# How a helical minibinder met a DUF6916 domain

The starting design was a 73-residue minibinder that laid its third helix across the strands of its target, a DUF6916 domain-containing protein from an Anaerolineales bacterium. Every structure and binding outcome here was predicted, and nothing was measured.

Target sequence: MLDKLTRENFAPHLGEPFRMRLSETEWVDVVLHDVQSLGARPADGWGREHNARTEPFSVVFRFPRELAAPQMMFELSHETLGDLPGLFLVPVAMDENGRYYEAVFN

Starting binder: MSKEEVKEILNKVKKEMQEIIEEYKKGGISFEELEDKIEKIIYDTSKDYPFLYNPLKNMWISMKRKIEREEAQ

Here is the predicted structure of the unmutated complex.
Amino acid sequence: MLDKLTRENFAPHLGEPFRMRLSETEWVDVVLHDVQSLGARPADGWGREHNARTEPFSVVFRFPRELAAPQMMFELSHETLGDLPGLFLVPVAMDENGRYYEAVFN
Amino acid sequence: MSKEEVKEILNKVKKEMQEIIEEYKKGGISFEELEDKIEKIIYDTSKDYPFLYNPLKNMWISMKRKIEREEAQ
Repeated sequence: MLDKLTRENFAPHLGEPFRMRLSETEWVDVVLHDVQSLGARPADGWGREHNARTEPFSVVFRFPRELAAPQMMFELSHETLGDLPGLFLVPVAMDENGRYYEAVFN
Repeated sequence: MSKEEVKEILNKVKKEMQEIIEEYKKGGISFEELEDKIEKIIYDTSKDYPFLYNPLKNMWISMKRKIEREEAQ
């Protein structure tokens, strides 16, 4: 599922809310703030990488400012993209508009 | 394998990565040694659970990018 997603799948949804699960019954909106290419992957000895992308990318979500979430796996969902069941989100910035967390799609 | 078992493995590896990153930040190991240790953990875990390779690589690369941002400041 996540292994098949591309930067182009996310790009049309910049500025859109994604739902993030906080508990069995509670979800919060987080906004897709940025989508960034991480450059083309070199084609040398890869070891055990079976589904390595030709173009890895990252996405940044803006969380509500009051939500100081830990660095962990989160379940997200989007109306068009469907379930995103295990995004590892890392806090990378904070400002008056929110807290910014990055997920990498390597 | 259950969702809970997968979560436990991922959380355990996350904690192991964090500990090695802390050793690096304290100057106890080089950046190359940090990469080697973490890649070994990913490799060893993926032998038993091949479907965890991509999630663990994503996790490591996210942490590595955070380290790089912090060092650039």

Along helix 3, binder N58, M59, I61, S62, M63 and K66 covered a hydrophobic patch formed by target F88, V90 and V104. To one side, binder R65 and R69 formed salt bridges with target E102. To the other, binder N54 hydrogen-bonded to target D3, binder K57 paired with target E49, and binder Y53, along with Y43 of helix 2, leaned on target R48. From helix 1, binder L10 and K14 reached target Q71, M73 and F88.

## The flank of helix 2

Trial 1 was E39L, which, per the model, probably lowered affinity sharply. Binder E39 had no consistent contact with the target, and the leucine variant could not be placed reliably, so the contacts did not explain the loss. The starting design remained the incumbent, the best design so far and the base for each new mutation.

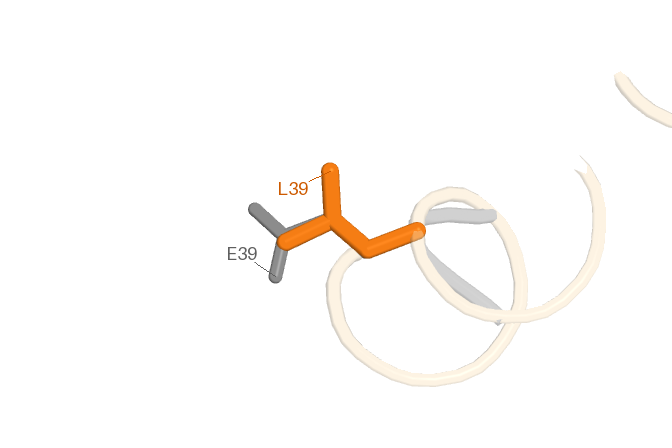
E39L is laid onto the earlier pose, with the old side chain gray and the new one orange; target residues, blue in close-ups, are too distant to appear. Only one of the repeated predictions is pictured each time, with dashes for its possible hydrogen bonds; only those that persist from model to model count as bonds in the text.

Trial 2 gave the binder K47E, and its affinity was expected to hold about steady. Neither lysine nor glutamate engaged the target consistently, which may be why even a charge reversal was tolerated. The incumbent kept K47.

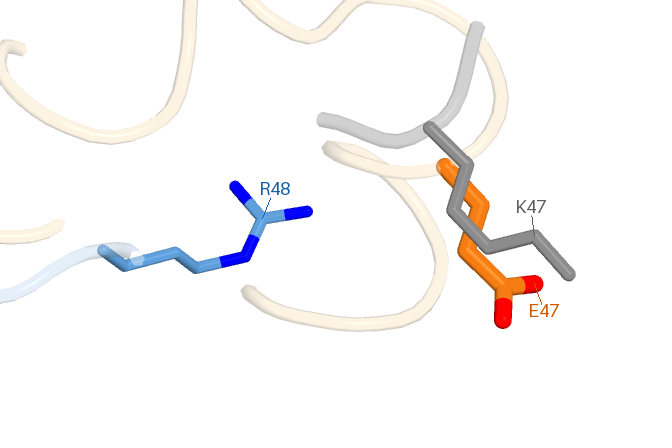
Binder mutation K47E is shown with target R48.

## The ends of helix 3 and the area around target R48

In trial 3, the sequence containing R69H was predicted to bind far more loosely. Near the end of helix 3, binder R69 had rested against target V92 while pairing with target E102, and with histidine no dependable pose emerged. Being shorter and mostly neutral, histidine was probably a poor partner for that carboxylate.

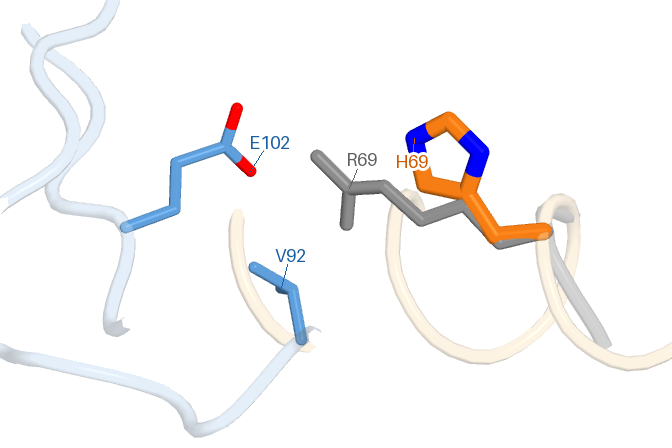
Binder mutation R69H is shown with target V92 and E102.

Trial 4 tested R69M, and by the model's account it probably cut affinity steeply. The variant had no convincing placement. Methionine could in principle mimic the arginine's hydrocarbon stem against target V92, but it cannot form a salt bridge with target E102. Together with the histidine result, this suggested that the position needed charge as well as reach.

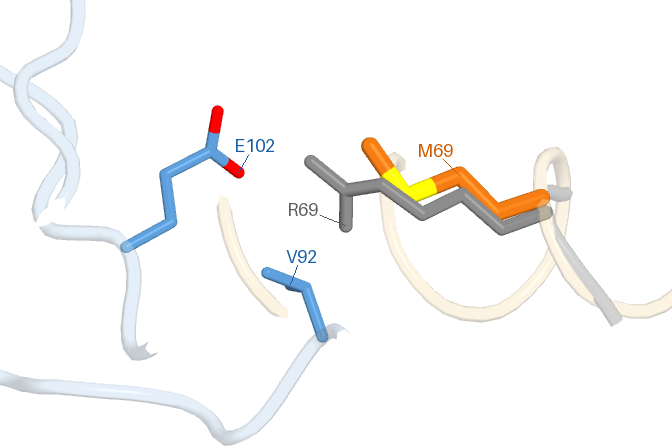
Binder mutation R69M appears beside target V92 and E102.

When the binder carried Y53R in trial 5, its computed affinity fell a long way. The tyrosine, early in helix 3, had lain against target R48, and the arginine variant could not be positioned with any certainty. Replacing a neutral ring with a positive charge beside another arginine may have caused repulsion.

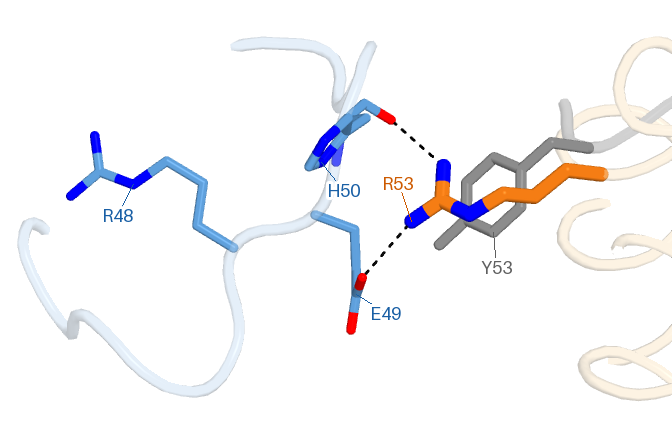
Binder mutation Y53R is shown with target R48, E49 and H50.

The sequence containing N54D, trial 6, bound more loosely in the prediction. Binder N54 had sat against target D3 and hydrogen-bonded to it, whereas the aspartate put a negative charge close to that acidic side chain. The shape hardly changed, so the likely cause was trading a hydrogen bond donor for a like charge.

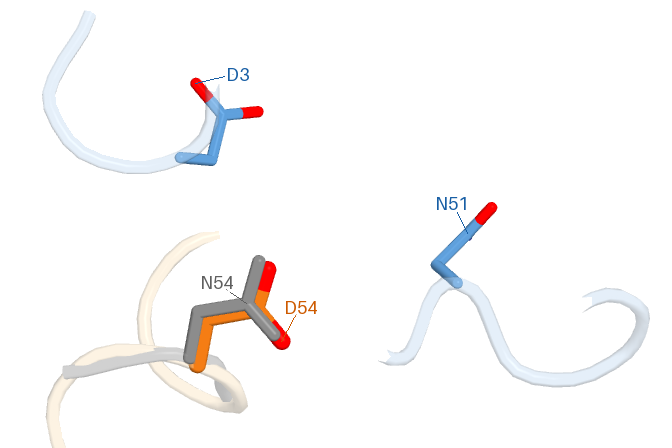
Binder mutation N54D is shown with target D3 and N51.

Trial 7 returned to helix 2 with K47R, which the model suggested made little difference to affinity. Like the lysine, the arginine found no lasting partner on the target. Binder Y53 picked up a contact with target N51, without evident benefit, and the starting design was still the incumbent.

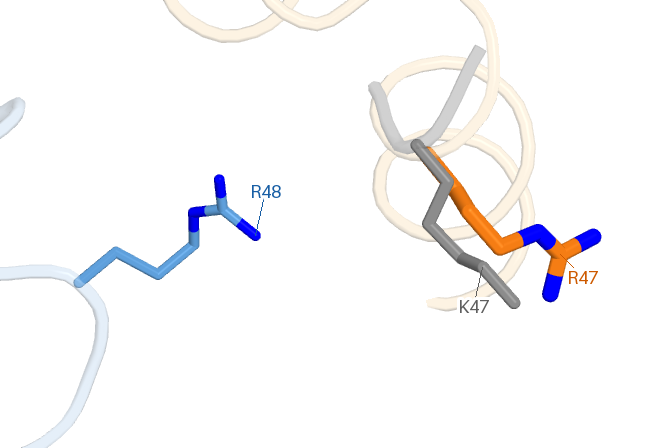
Binder mutation K47R appears with target R48.

## Target Q71 and E102

Trial 8 gave the binder Q18E, and its predicted affinity rose greatly. On helix 1, Q18 had only grazed Q71 in a target loop, while the glutamate made a hydrogen bond to it. The two side chains have similar reach, but a carboxylate is a stronger acceptor for an amide's hydrogens, which plausibly secured this edge of the interface. The Q18E design became the incumbent.

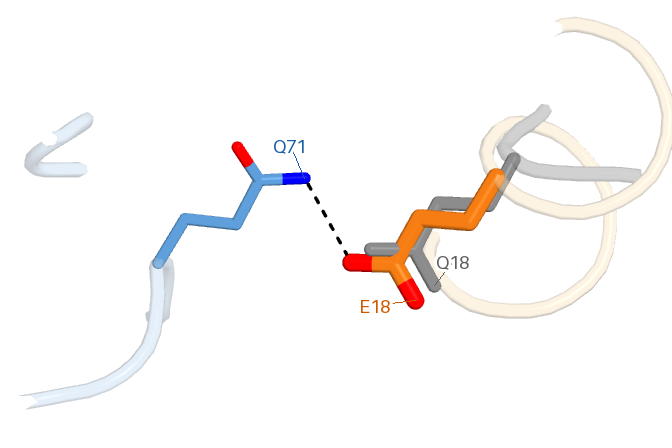
Binder mutation Q18E is shown with target Q71.

In trial 9, the sequence containing R65H was modelled as binding more loosely than the new incumbent. From helix 3, binder R65 had hydrogen-bonded to target Q36, lain against target L38 and formed a salt bridge with target E102. Histidine offered only a hydrogen bond to E102. Nearby, binder S62 left target F88 for packing and a backbone hydrogen bond at target V104, and binder M63 met target Q71, but these adjustments apparently did not make up for the arginine.

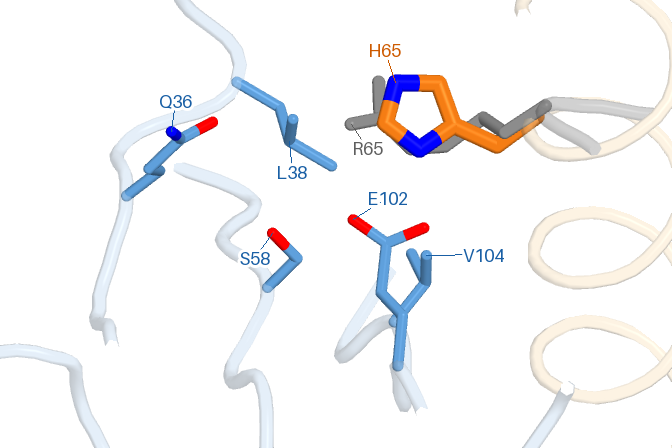
Binder mutation R65H is shown among target Q36, L38, S58, E102 and V104.

## Helix 1 and the target's C-terminus

Trial 10 was E18A, and per the model it probably reduced affinity heavily. Alanine lost the glutamate's hydrogen bond to target Q71, and the binder shifted. Binder K14 gave up the target's Q71 backbone and F88 for M72, binder L10 and P55 moved onto target F88, and binder N54 lost its hydrogen bond to target D3. Such widespread changes suggested that E18 helped set the whole binder's position.

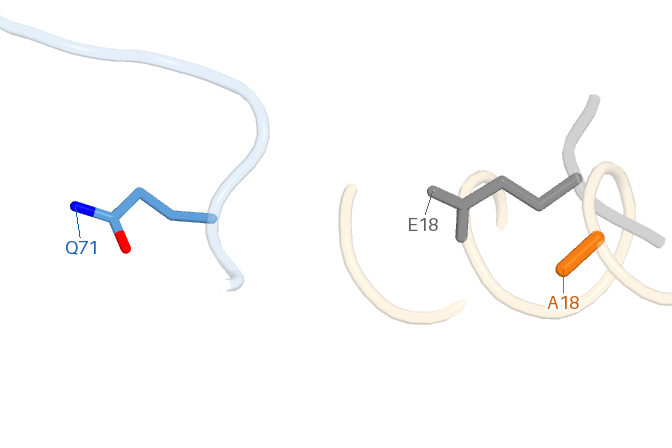
Binder mutation E18A appears with target Q71.

With the binder carrying K14W in trial 11, affinity was expected to drop sharply. The lysine had hydrogen-bonded to the backbone of target Q71 and lain across target F88. Tryptophan instead settled against target M72, V90 and P91 in an altered pose. Binder V6, K7 and L10 gained contacts with target M73, Q71 and F88, respectively, but hydrogen bonds vanished from binder E18 to target Q71, binder N54 to target D3, and binder N58 to the target N106 backbone. The bulky ring seemed to gain packing at the cost of polar contacts across the interface.

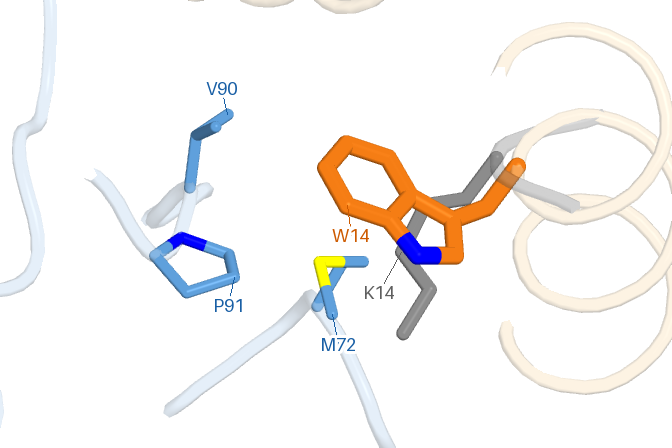
Binder mutation K14W is shown with target M72, V90 and P91, with the old binder laid onto the new pose.

The sequence containing N58V, trial 12, was predicted to bind much more weakly. On helix 3, binder N58 had touched target V104 and hydrogen-bonded to the backbone of N106, the target's C-terminal residue. The variant yielded no trustworthy pose. Valine's side chain cannot make that bond, and its branching suits helices poorly, so either could have contributed.

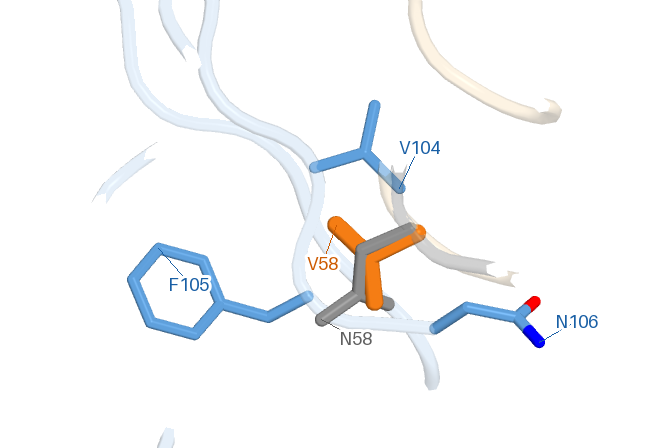
Binder mutation N58V is laid onto the earlier pose beside target V104, F105 and N106.

Trial 13 introduced E18T, which, according to the model, probably lowered affinity by a wide margin. The hydrogen bond to target Q71 disappeared, and no stable contact replaced it. Threonine is polar but was likely too short. With glutamine and alanine also trailing glutamate, the position appeared to need both length and a strong acceptor.

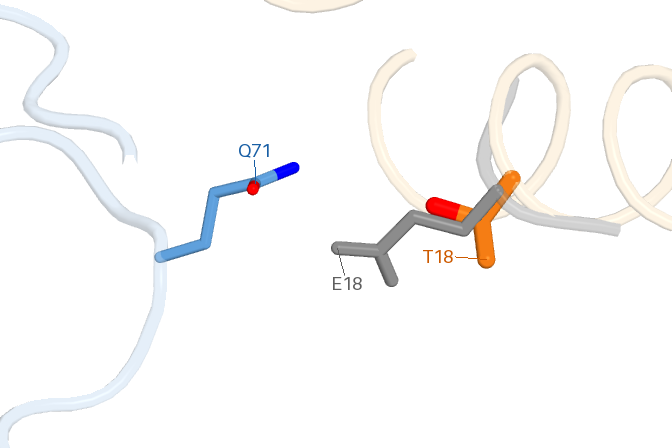
Binder mutation E18T is shown with target Q71.

## Along helix 3

Trial 14 put S62M into the binder, and its computed affinity fell steeply. Binder S62 had nestled against target F88 and V90 in the middle of the interface, and the methionine variant had no reliable placement. Although the patch was hydrophobic, there was probably too little room beneath the helix for a long side chain.

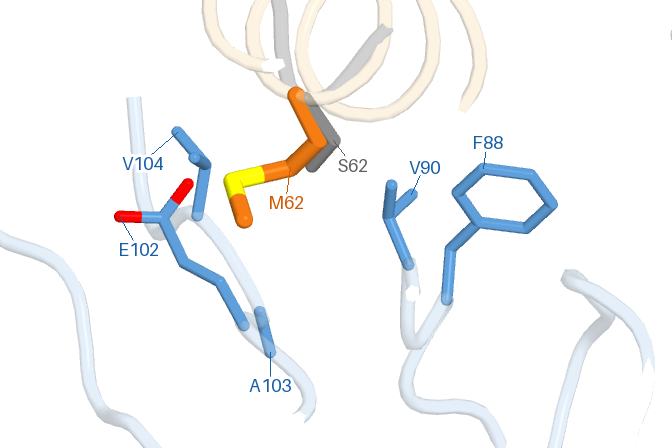
Binder mutation S62M is laid onto the earlier pose among target F88, V90, E102, A103 and V104.

In trial 15, the sequence containing S62A was predicted to bind more tightly. Where serine had touched target F88 and V90, alanine sat against target V90 and V104, and binder N58 gained a hydrogen bond to the target V104 backbone. Alanine is small, nonpolar and comfortable in helices, so it plausibly fitted where methionine could not while avoiding a buried hydroxyl. S62A joined Q18E in the incumbent.

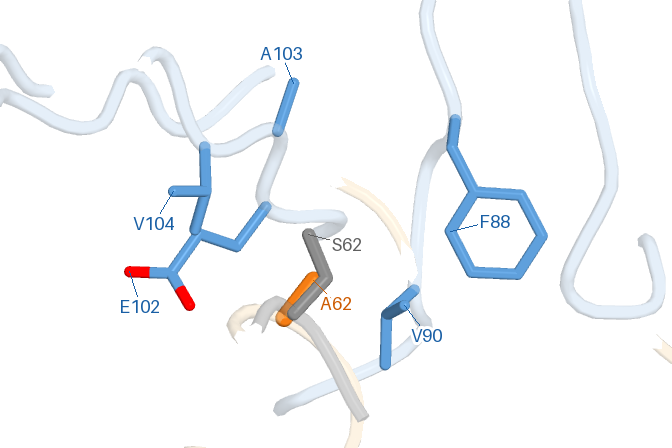
Binder mutation S62A is shown among target F88, V90, E102, A103 and V104.

When the binder carried R65F in trial 16, its affinity was expected to fall drastically. The arginine had engaged target Q36, L38 and E102, and no credible pose was found with phenylalanine. The ring might have suited the leucine, but it offered neither a charge nor a hydrogen bond donor to the polar pair. That reading also fitted the milder loss with histidine, which had still bonded to target E102.

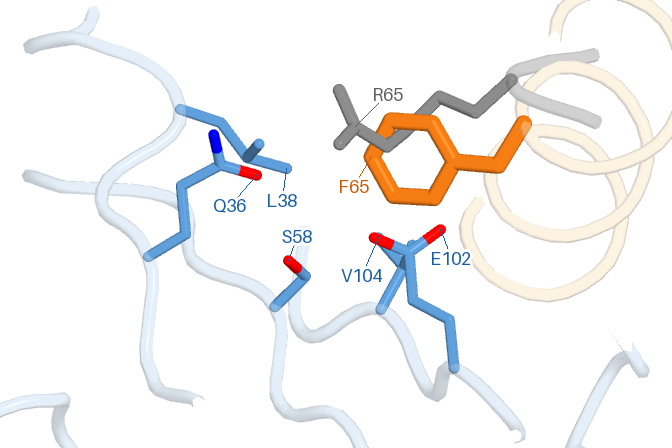
Binder mutation R65F is laid onto the earlier pose near target Q36, L38, S58, E102 and V104.

Trial 17 was Y53H, which, per the model, probably left affinity about where it was. In this incumbent, binder Y53 no longer held a regular contact with the target, and histidine made none either. Tolerance of a mostly neutral ring hinted that Y53R had suffered from its charge more than from losing tyrosine, although the two were tested in different backgrounds. Y53H was not kept.

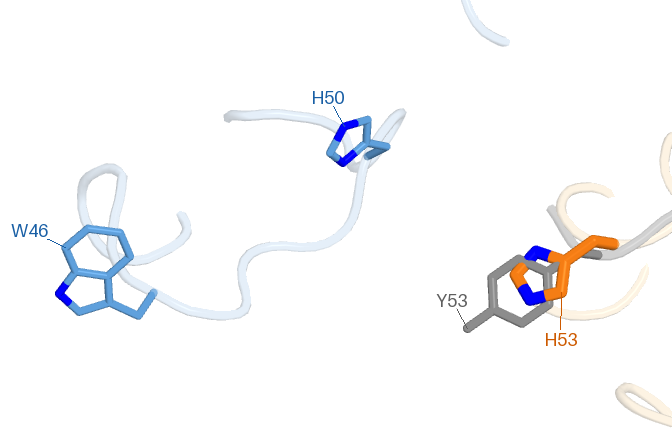
Binder mutation Y53H is shown with target W46 and H50.

## The whole interface

The best design overall carried Q18E and S62A. Its interface was modelled with confidence, and it was predicted to bind far more tightly than the starting design.

Final binder: MSKEEVKEILNKVKKEMEEIIEEYKKGGISFEELEDKIEKIIYDTSKDYPFLYNPLKNMWIAMKRKIEREEAQ

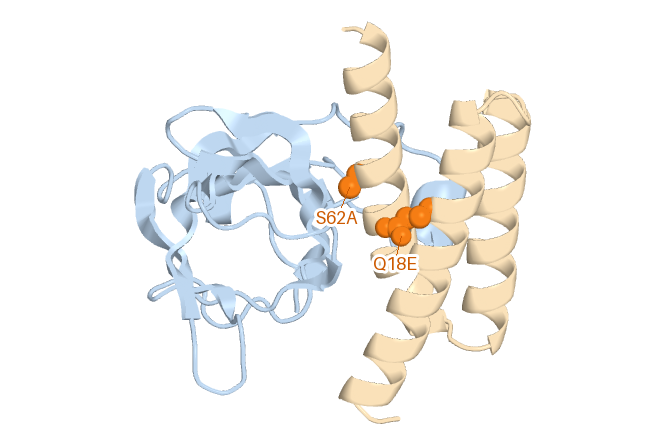
The final complex is shown with the target pale blue, the binder pale orange and the side chains changed by Q18E and S62A as orange spheres.

The predictions favored a helix lying close against target F88, V90 and V104, with a small nonpolar alanine at binder position 62. Binder L10, M59, I61, M63 and K66 supplied the surrounding packing, though they were never mutated. Around that center, the preferred side chains made specific polar contacts: binder K14 and E18 with the backbone and side chain of target Q71, binder N54 with target D3, and binder N58 with the backbone of target V104 and N106. Long, positively charged arginines were favored at binder positions 65 and 69, facing target E102.

On the binder, the predictions argued against bulk at 14 or 62, short side chains at 18, an acid at 54, valine at 58, arginine at 53 and uncharged replacements at 65 or 69. Position 47 accepted either charge and position 53 accepted histidine, but E39L warned that a residue with no steady partner on the target could still be costly to change.